The target is a DUF669 domain-containing protein: MSEDIRGKEMDWDDEVAVNKYTLLPEGDYDFVVESFERGRYEGGDKVPPCKRALLKIRVDAPEGTTVMTESLFLYKGMEWKLAEFFLSLGAEEVNGHVKMNWQMVPQATGRARIEVTSDRKDPEKKYNHVKNYLPKPKKTFKAGDF

The starting design is a 78-residue minibinder: SREEILEALARRIRFLSNQFASAEAFIQAYLRRQQEGGGGGEEEEEEERFFQEAKQKRRQVVDRLRDLKKAYRRIAAQ

Structure prediction before any mutation:
Amino acid sequence: MSEDIRGKEMDWDDEVAVNKYTLLPEGDYDFVVESFERGRYEGGDKVPPCKRALLKIRVDAPEGTTVMTESLFLYKGMEWKLAEFFLSLGAEEVNGHVKMNWQMVPQATGRARIEVTSDRKDPEKKYNHVKNYLPKPKKTFKAGDF
Amino acid sequence: SREEILEALARRIRFLSNQFASAEAFIQAYLRRQQEGGGGGEEEEEEERFFQEAKQKRRQVVDRLRDLKKAYRRIAAQ
């Protein structure tokens, strides 16, 4: 509800609450971690309460820019996804494991496969979501397989 | 060197095997709890998304492991 048309105007250059982000086609893109916050998952039927990383993943592509909100659960059942994420940022595997280094995460760059997802409440509403993170190529055994 | 290549493949196979085990453990735990008839919480959608991701990862890793093991055997036989 506008308070008063004559009392509050917007300039042509004002930011309007619209979707200023582009829906990107599915594919592989470079991303930047725009922001990272530590949070907590309160638990659900399948996953117990645990810490979680709240990430803003930005992709700038020729089609436009999108920012995705993504979670990573700090939960043993999700180790594979945590490893996938850090390998994408350039971390190294040592003895079958990847050591998490959250200090490297803000503004870090990586690669990800991005998909288009429909909102479950409104199937007409679509948004981008990280499908999986992709490892950065290593000079040894060029990451043809990893 | 040939030995260096084989060692790198073995390391990659070991790492992917660990990823498979992690994803498989989550998938089986999820299916077990689903059979027990858990309540429909508001977090169900996010957890289901992770379940689907784990299944995709498992499928991806199985395919990669198969290819890597074939490469290992081929190079080891040279």
């Amino acid at each position: 509800m506008s308070e008063d048309i004559r009392g509050k105007e917007m300039d042509w250059d004002d930011e309007v609450a619209v979707n200023k982000y582009t829906l990107l086609p599915e594919g592989d893109y470079d991303f930047v971690v725009e922001s990272f916050e530590r949070g907590r998952y309160e638990g659900g039927d399948k996953v117990p309460p645990c810490k979680r990383a709240l990430l803003k993943i930005r992709v700038d592509a020729p089609e436009g820019t999108t920012v995705m909100t993504e979670s990573l659960f700090l939960y043993k059942g999700m180790e594979w996804k945590l490893a996938e994420f850090f390998l994408s940022l350039g971390a190294e595997e040592v003895n079958g494991h990847v050591k998490m280094n959250w200090q490297m995460v803000p503004q870090a760059t990586g690669r990800a496969r991005i998909e288009v997802t429909s909102d479950r409440k409104d199937p007409e509403k679509k948004y981008n979501h990280v499908k999986n993170y992709l490892p950065k190529p290593k000079k040894t055994f060029k990451a043809g397989d990893f | 060197s040939r030995e260096e290549i084989l060692e790198a493949l073995a390391r990659r196979i070991r790492f992917l095997s660990n990823q498979f085990a992690s994803a498989e453990a989550f998938i089986q735990a999820y299916l077990r709890r689903q059979q027990e008839g858990g309540g429909g919480g508001e977090e169900e959608e996010e957890e289901e998304r992770f379940f689907q991701e784990a299944k995709q990862k498992r499928r991806q890793v199985v395919d990669r492991l198969r290819d890597l093991k074939k490469a290992y055997r081929r190079i080891a036989a040279q």

Its two helices lie around target Trp80, which meets binder Ser22, Ala23, Glu53, Ala54 and Lys57. Near the binder's connecting loop, Glu47 reaches the target's 44–47 loop. All structures and binding changes here come from computer prediction, not the lab.

## Design 1

Problem: With binder alanine 8 to glutamine, glutamine 19 to asparagine and arginine 49 to alanine, does predicted binding go down?

Solution: No, it stays level. Asn19 settles against target Trp80, while Ala49 lets go of target His129, a contact that seems dispensable.

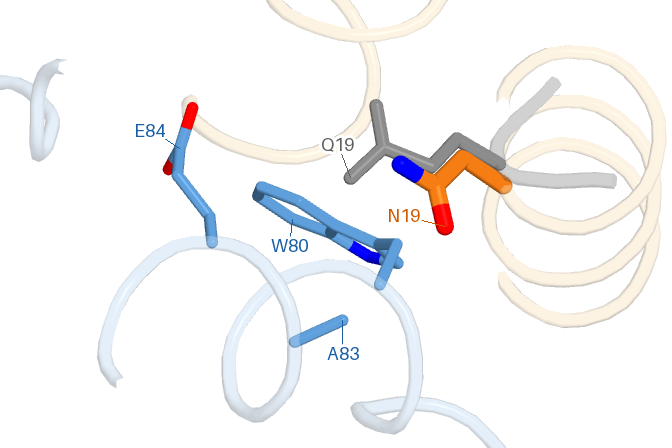
Glutamine 19 to asparagine near target Trp80, with the old side chain gray, the new orange and target residues blue. Throughout, dashed lines are the polar contacts of just the one model drawn; the discussion ignores those that don't recur across predictions.

## Design 2

Problem: How does glutamate 47 to arginine with phenylalanine 50 to serine rank against the current lead, still the starting design?

Solution: Far below in predicted binding, with no reliable placement. Glu47 hydrogen-bonded to target Tyr41 and the 44–47 backbone, and Phe50 lay against target Phe73 and Met78. Either loss could be responsible.

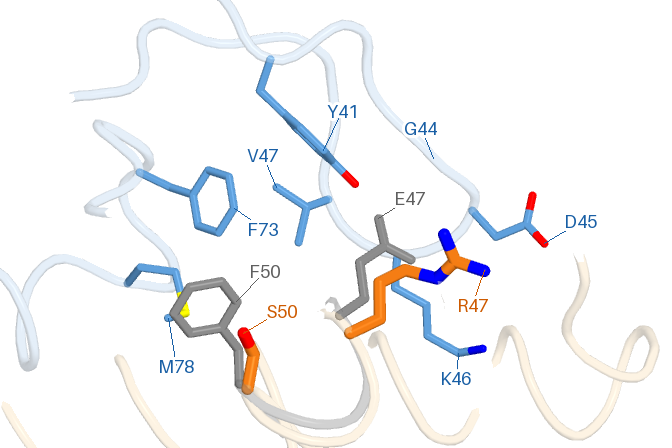
Glutamate 47 to arginine and phenylalanine 50 to serine, near target Tyr41, Lys46 and Phe73.

## Design 3

Problem: Would isoleucine 5 to arginine, phenylalanine 15 to tyrosine, glycine 39 to alanine and glutamate 48 to phenylalanine be a gain or a loss?

Solution: Neither, by prediction. Tyr15 touches fewer residues but keeps target Leu87 and Glu93, so another aromatic ring seems acceptable. Ala39 drops a backbone bond to target Asp45.

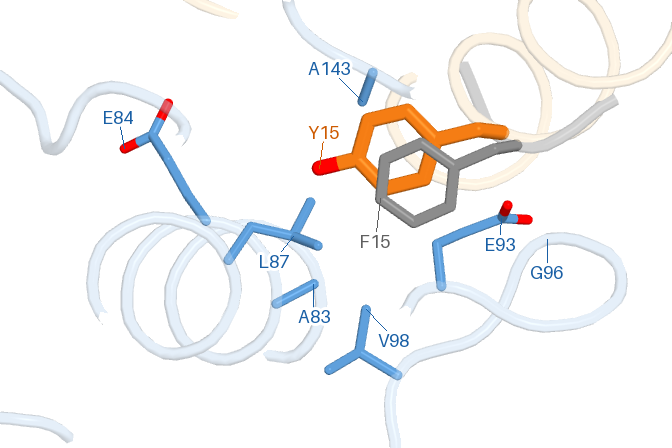
Phenylalanine 15 to tyrosine, near target Leu87 and Glu93.

## Design 4

Problem: After phenylalanine 26 to tyrosine, glutamine 56 to arginine and lysine 57 to glutamine, does predicted binding fall?

Solution: Yes. Gln57 loses the salt bridge to target Glu84, Arg56 puts positive charge beside target Lys131, and Tyr26 trades target Gly77 for Met78. Any could contribute.

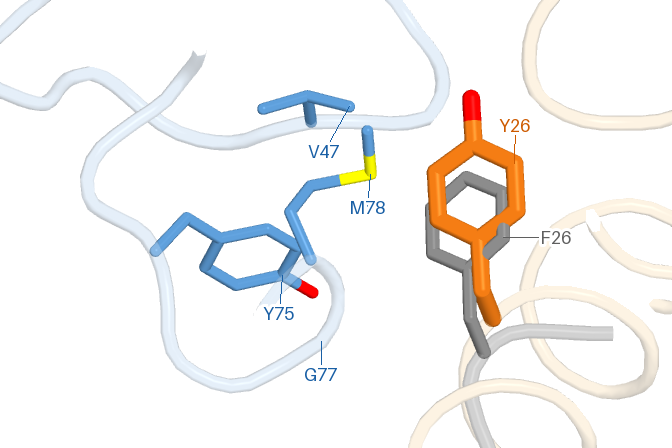
Phenylalanine 26 to tyrosine, near target Val47, Tyr75 and Met78.

## Design 5

Problem: Where does arginine 64 to leucine with leucine 68 to alanine rank?

Solution: Level with the current lead in predicted binding. Arg64 only grazed the target's tail, and neither new residue makes a lasting contact.

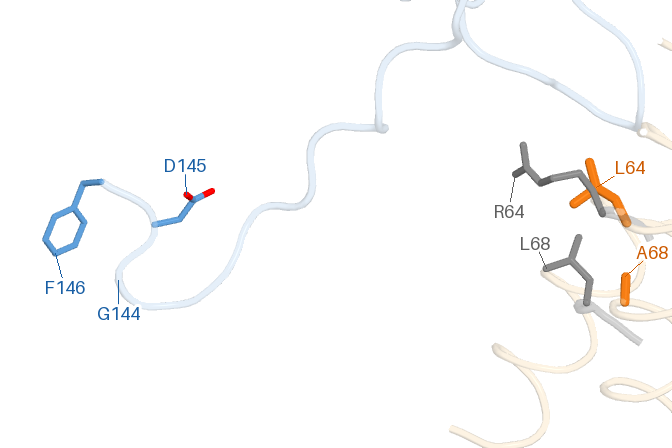
Arginine 64 to leucine and leucine 68 to alanine, with target Gly144, Asp145 and Phe146.

## Design 6

Problem: Do isoleucine 5 to leucine, phenylalanine 15 to alanine, glutamine 56 to glutamate and arginine 64 to histidine help or hurt?

Solution: They hurt predicted binding. Leu5 gains target Phe141 and Phe146, but Glu56 leaves target Lys131, and Ala15 cannot reach target Ala83, Leu87 or Val98. Uncovering that hydrophobic patch is a plausible cost.

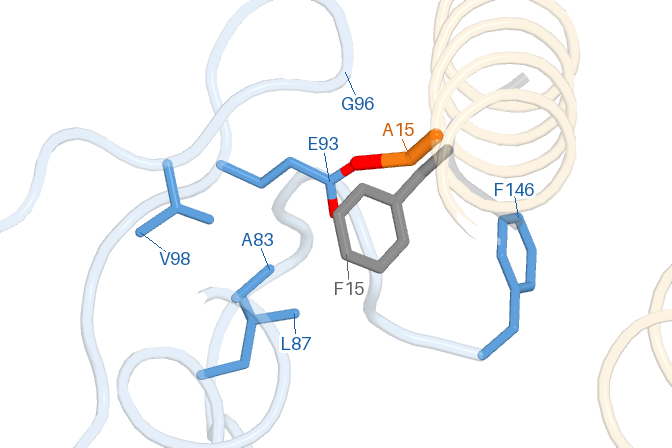
Phenylalanine 15 to alanine, near target Ala83, Leu87 and Val98.

## Design 7

Problem: Does alanine 8 to isoleucine with glutamine 56 to aspartate lower predicted binding?

Solution: No, it holds steady. Ile8 keeps target Phe141, and Asp56 mostly withdraws from target Lys131, suggesting that contact matters little.

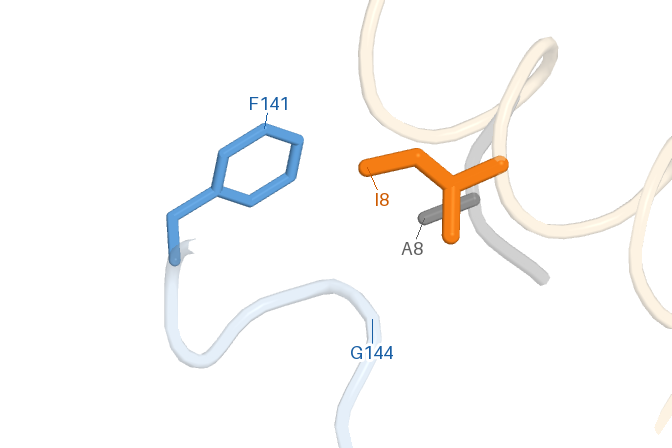
Alanine 8 to isoleucine, near target Phe141.

## Design 8

Problem: How do isoleucine 5 to valine, alanine 25 to leucine and glutamine 34 to glutamate compare with the current lead?

Solution: Far above it in predicted binding, and all three carry forward. Leu25 reaches target Lys76 and Gly77, which alanine did not. Glu34 adds a salt bridge to target Lys46, despite nearby Asp45. Both may help, while Val5 stays off the interface.

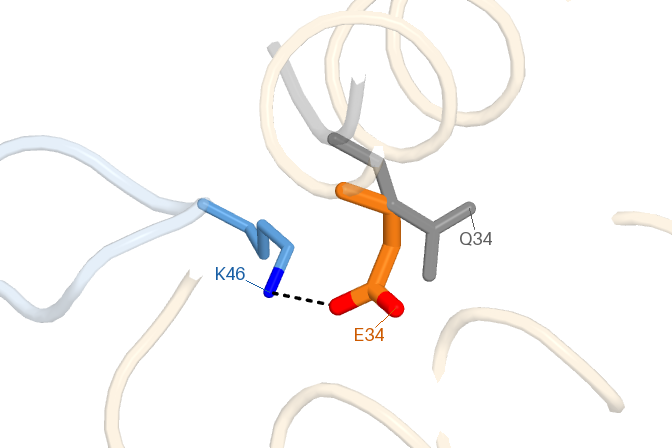
Glutamine 34 to glutamate, near target Lys46.

## Design 9

Problem: Is alanine 8 to leucine with glutamate 44 to arginine a gain or a loss?

Solution: Neither is predicted. Glu44 paired with target Lys46 while facing Asp45's like charge. Arg44 reverses the arrangement, apparently an even trade. Leu8 holds no contact.

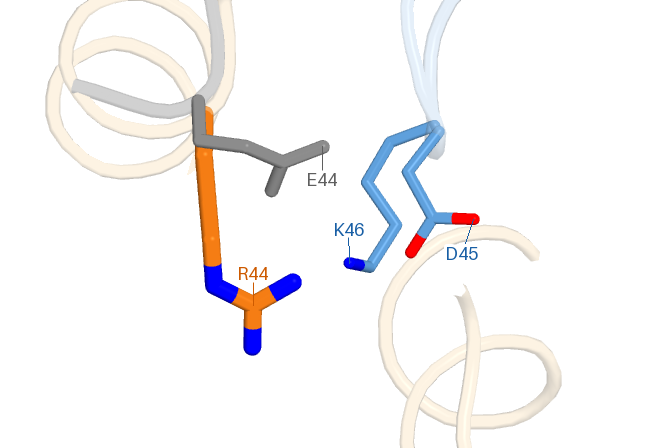
Glutamate 44 to arginine, near target Asp45 and Lys46.

## Design 10

Problem: After arginine 11 to serine and glutamate 53 to glutamine, does predicted binding drop?

Solution: No, it rises, making this the current lead. Gln53 swaps a salt bridge with target Lys81 for a hydrogen bond, touches target Lys131 and bonds to the Val130 backbone. An amide, which both donates and accepts hydrogen bonds, may fit better, though Ser11, brushing target Gly96, could share the credit.

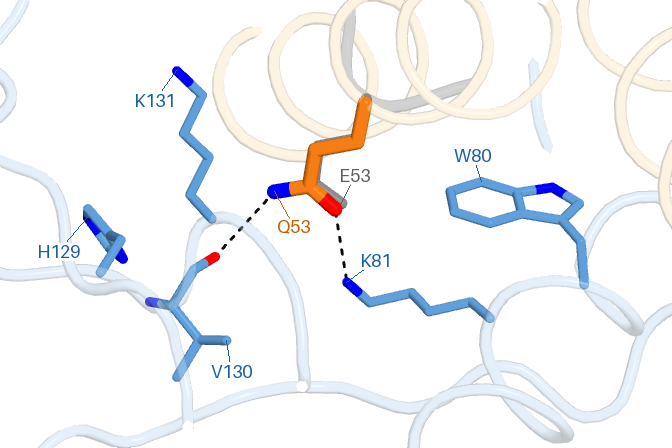
Glutamate 53 to glutamine, near target Lys81, Val130 and Lys131.

## Design 11

Problem: Where do arginine 33 to alanine, glycine 38 to leucine, glutamate 43 to histidine and glutamate 46 to methionine rank?

Solution: Above the current lead in predicted binding, so all four stay. Met46 trades a hydrogen bond to target Ser71 for packing against Tyr41 and Phe73, rings that suit a flexible hydrophobic chain. His43 keeps target Tyr41. Ala33 gives up bonds to target Asp45, but Leu38 now rests there and bonds through its backbone to target Lys46. Their separate shares are unknown.

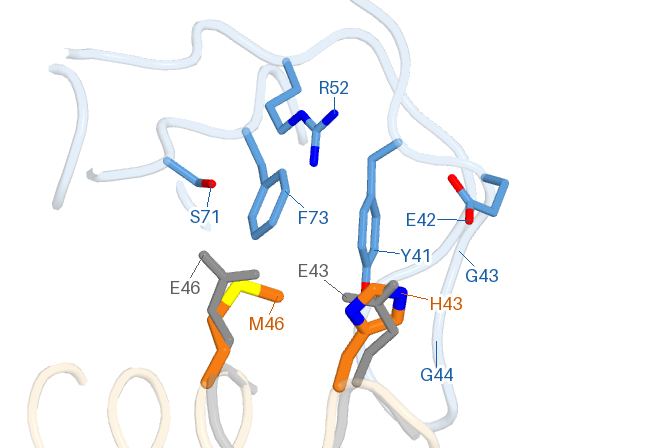
Glutamate 46 to methionine and glutamate 43 to histidine, near target Tyr41 and Phe73.

## Design 12

Problem: Would histidine 43 to tryptophan with glutamate 44 to tryptophan help or hurt?

Solution: It is a predicted loss. Glu44's salt bridge, by now with target Arg120, disappears, as do loop backbone bonds to target Asp45 and Lys46. The bulky rings touch target Tyr41 and Arg120 but may displace the binder's loop.

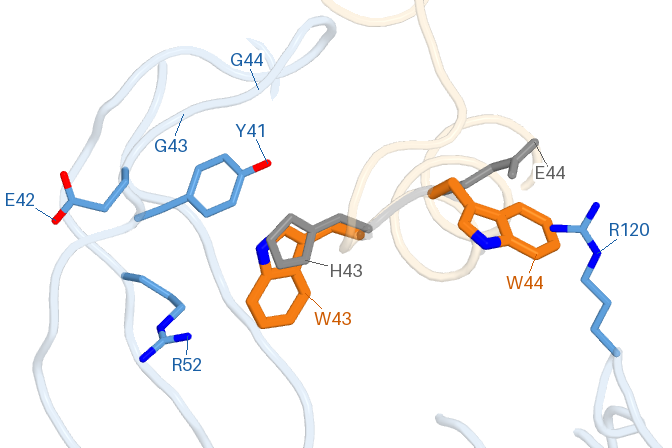
Histidine 43 and glutamate 44 to tryptophan, near target Tyr41 and Arg120.

## Design 13

Problem: Does alanine 23 to glycine with leucine 25 to phenylalanine weaken predicted binding?

Solution: No, it stays about the same. Gly23 loosens contact with target Trp80, while Phe25 keeps target Lys76 and exchanges Gly77 for Tyr75.

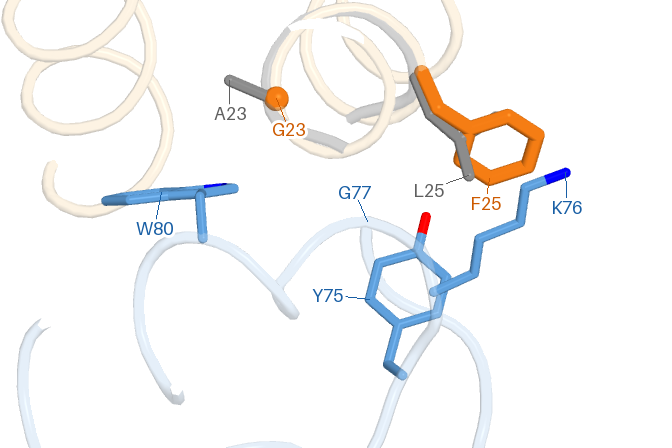
Leucine 25 to phenylalanine and alanine 23 to glycine, near target Tyr75, Lys76 and Trp80.

## Design 14

Problem: How do phenylalanine 15 to leucine, histidine 43 to arginine, glutamate 48 to lysine and lysine 57 to aspartate rank?

Solution: Far below the current lead in predicted binding, without a dependable pose. Losing the ring over target Leu87 could matter, as could putting an acid where lysine paired with target Glu84.

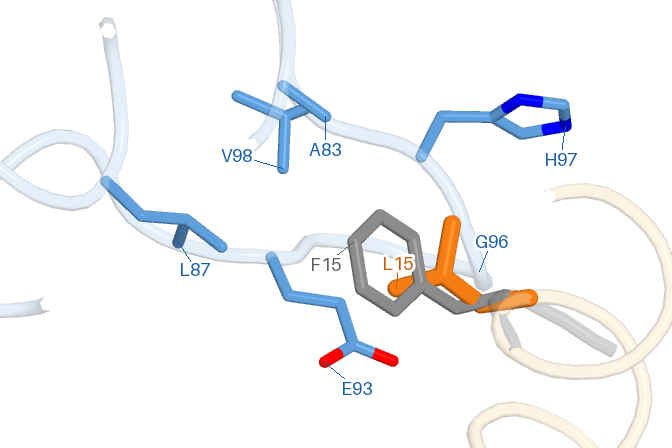
Phenylalanine 15 to leucine, overlaid on the earlier pose, near target Leu87 and Val98.

## Design 15

Problem: Is alanine 54 to methionine with lysine 57 to alanine a gain or a loss?

Solution: A large predicted loss. Both still touch target Trp80, but the bridge to target Glu84 is gone. Met54 reaches target Met78 and may crowd the site, since binder Ala23 loses target Trp80.

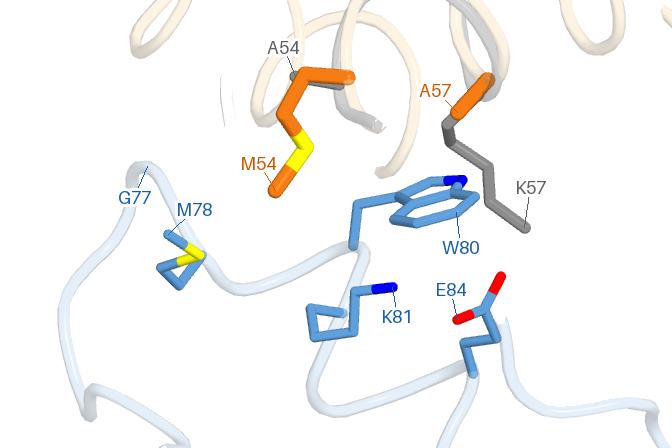
Alanine 54 to methionine and lysine 57 to alanine, near target Trp80 and Glu84.

## Design 16

Problem: After leucine 25 to isoleucine and phenylalanine 26 to lysine, does predicted binding decline?

Solution: Yes, sharply, and the placement becomes uncertain. Phe26 covered target Val47, Gly77 and Met78 beside Lys46, likely a poor spot for positive charge. Ile25 may contribute too.

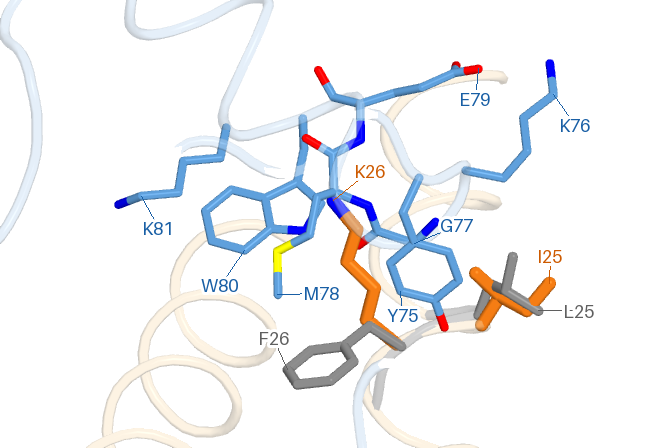
Phenylalanine 26 to lysine and leucine 25 to isoleucine, overlaid on the earlier pose, near target Lys76, Gly77 and Met78.

## Design 17

Problem: Where does alanine 23 to aspartate with arginine 49 to methionine rank?

Solution: Far below the current lead in predicted binding. Asp23 still meets target Trp80 and Met49 still meets target His129, so these contacts don't explain it. Burying an acid against tryptophan is a possible cause.

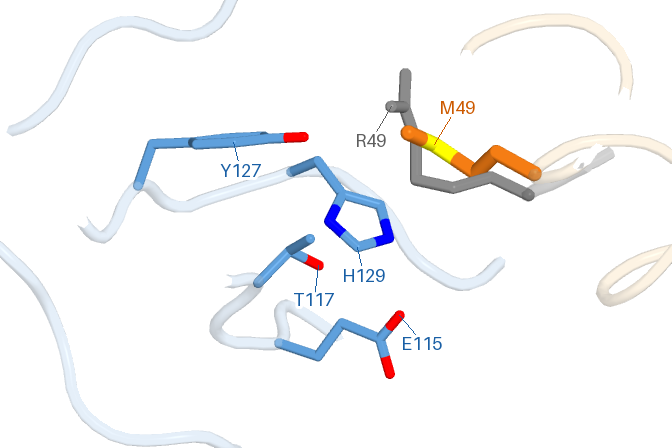
Arginine 49 to methionine, near target His129.

## What the target wants

The best design overall is design 11, which includes the replacements from designs 8 and 10 and is predicted to bind far better than the start: SREEVLEALASRIRFLSNQFASAELFIQAYLRAEQEGLGGGEHEEMEERFFQQAKQKRRQVVDRLRDLKKAYRRIAAQ

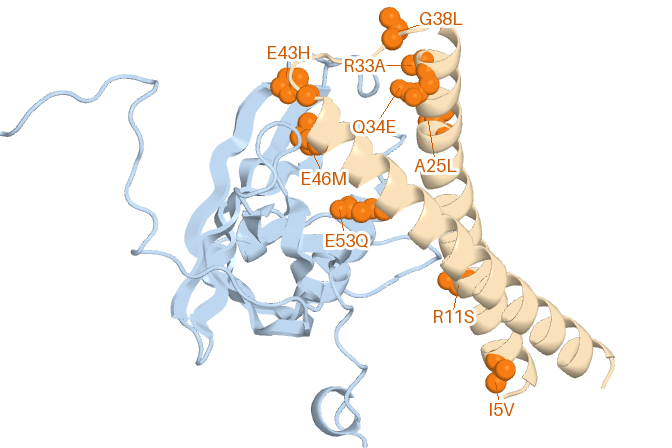
The final complex, with the target pale blue, the binder pale orange and changed side chains as orange spheres.

Replacements always came in groups, so single-position advice is inference. The predictions favor an aromatic at binder position 15 over target Leu87, and keeping Phe26 and Phe50 around target Met78. Against target Trp80, they favor small, uncharged residues at 23 and 54, plus Gln53 and Lys57, which also pairs with target Glu84. Binder Glu34 and Glu47 suit the target loop around Lys46. Hydrophobic side chains fit at 25, 38 and 46, while 5, 8, 64 and 68 look permissive.

The predictions argue against shrinking Phe15, putting charge at 23 or 26, removing Lys57, replacing Glu47 and Phe50 together, or placing tryptophans at both 43 and 44.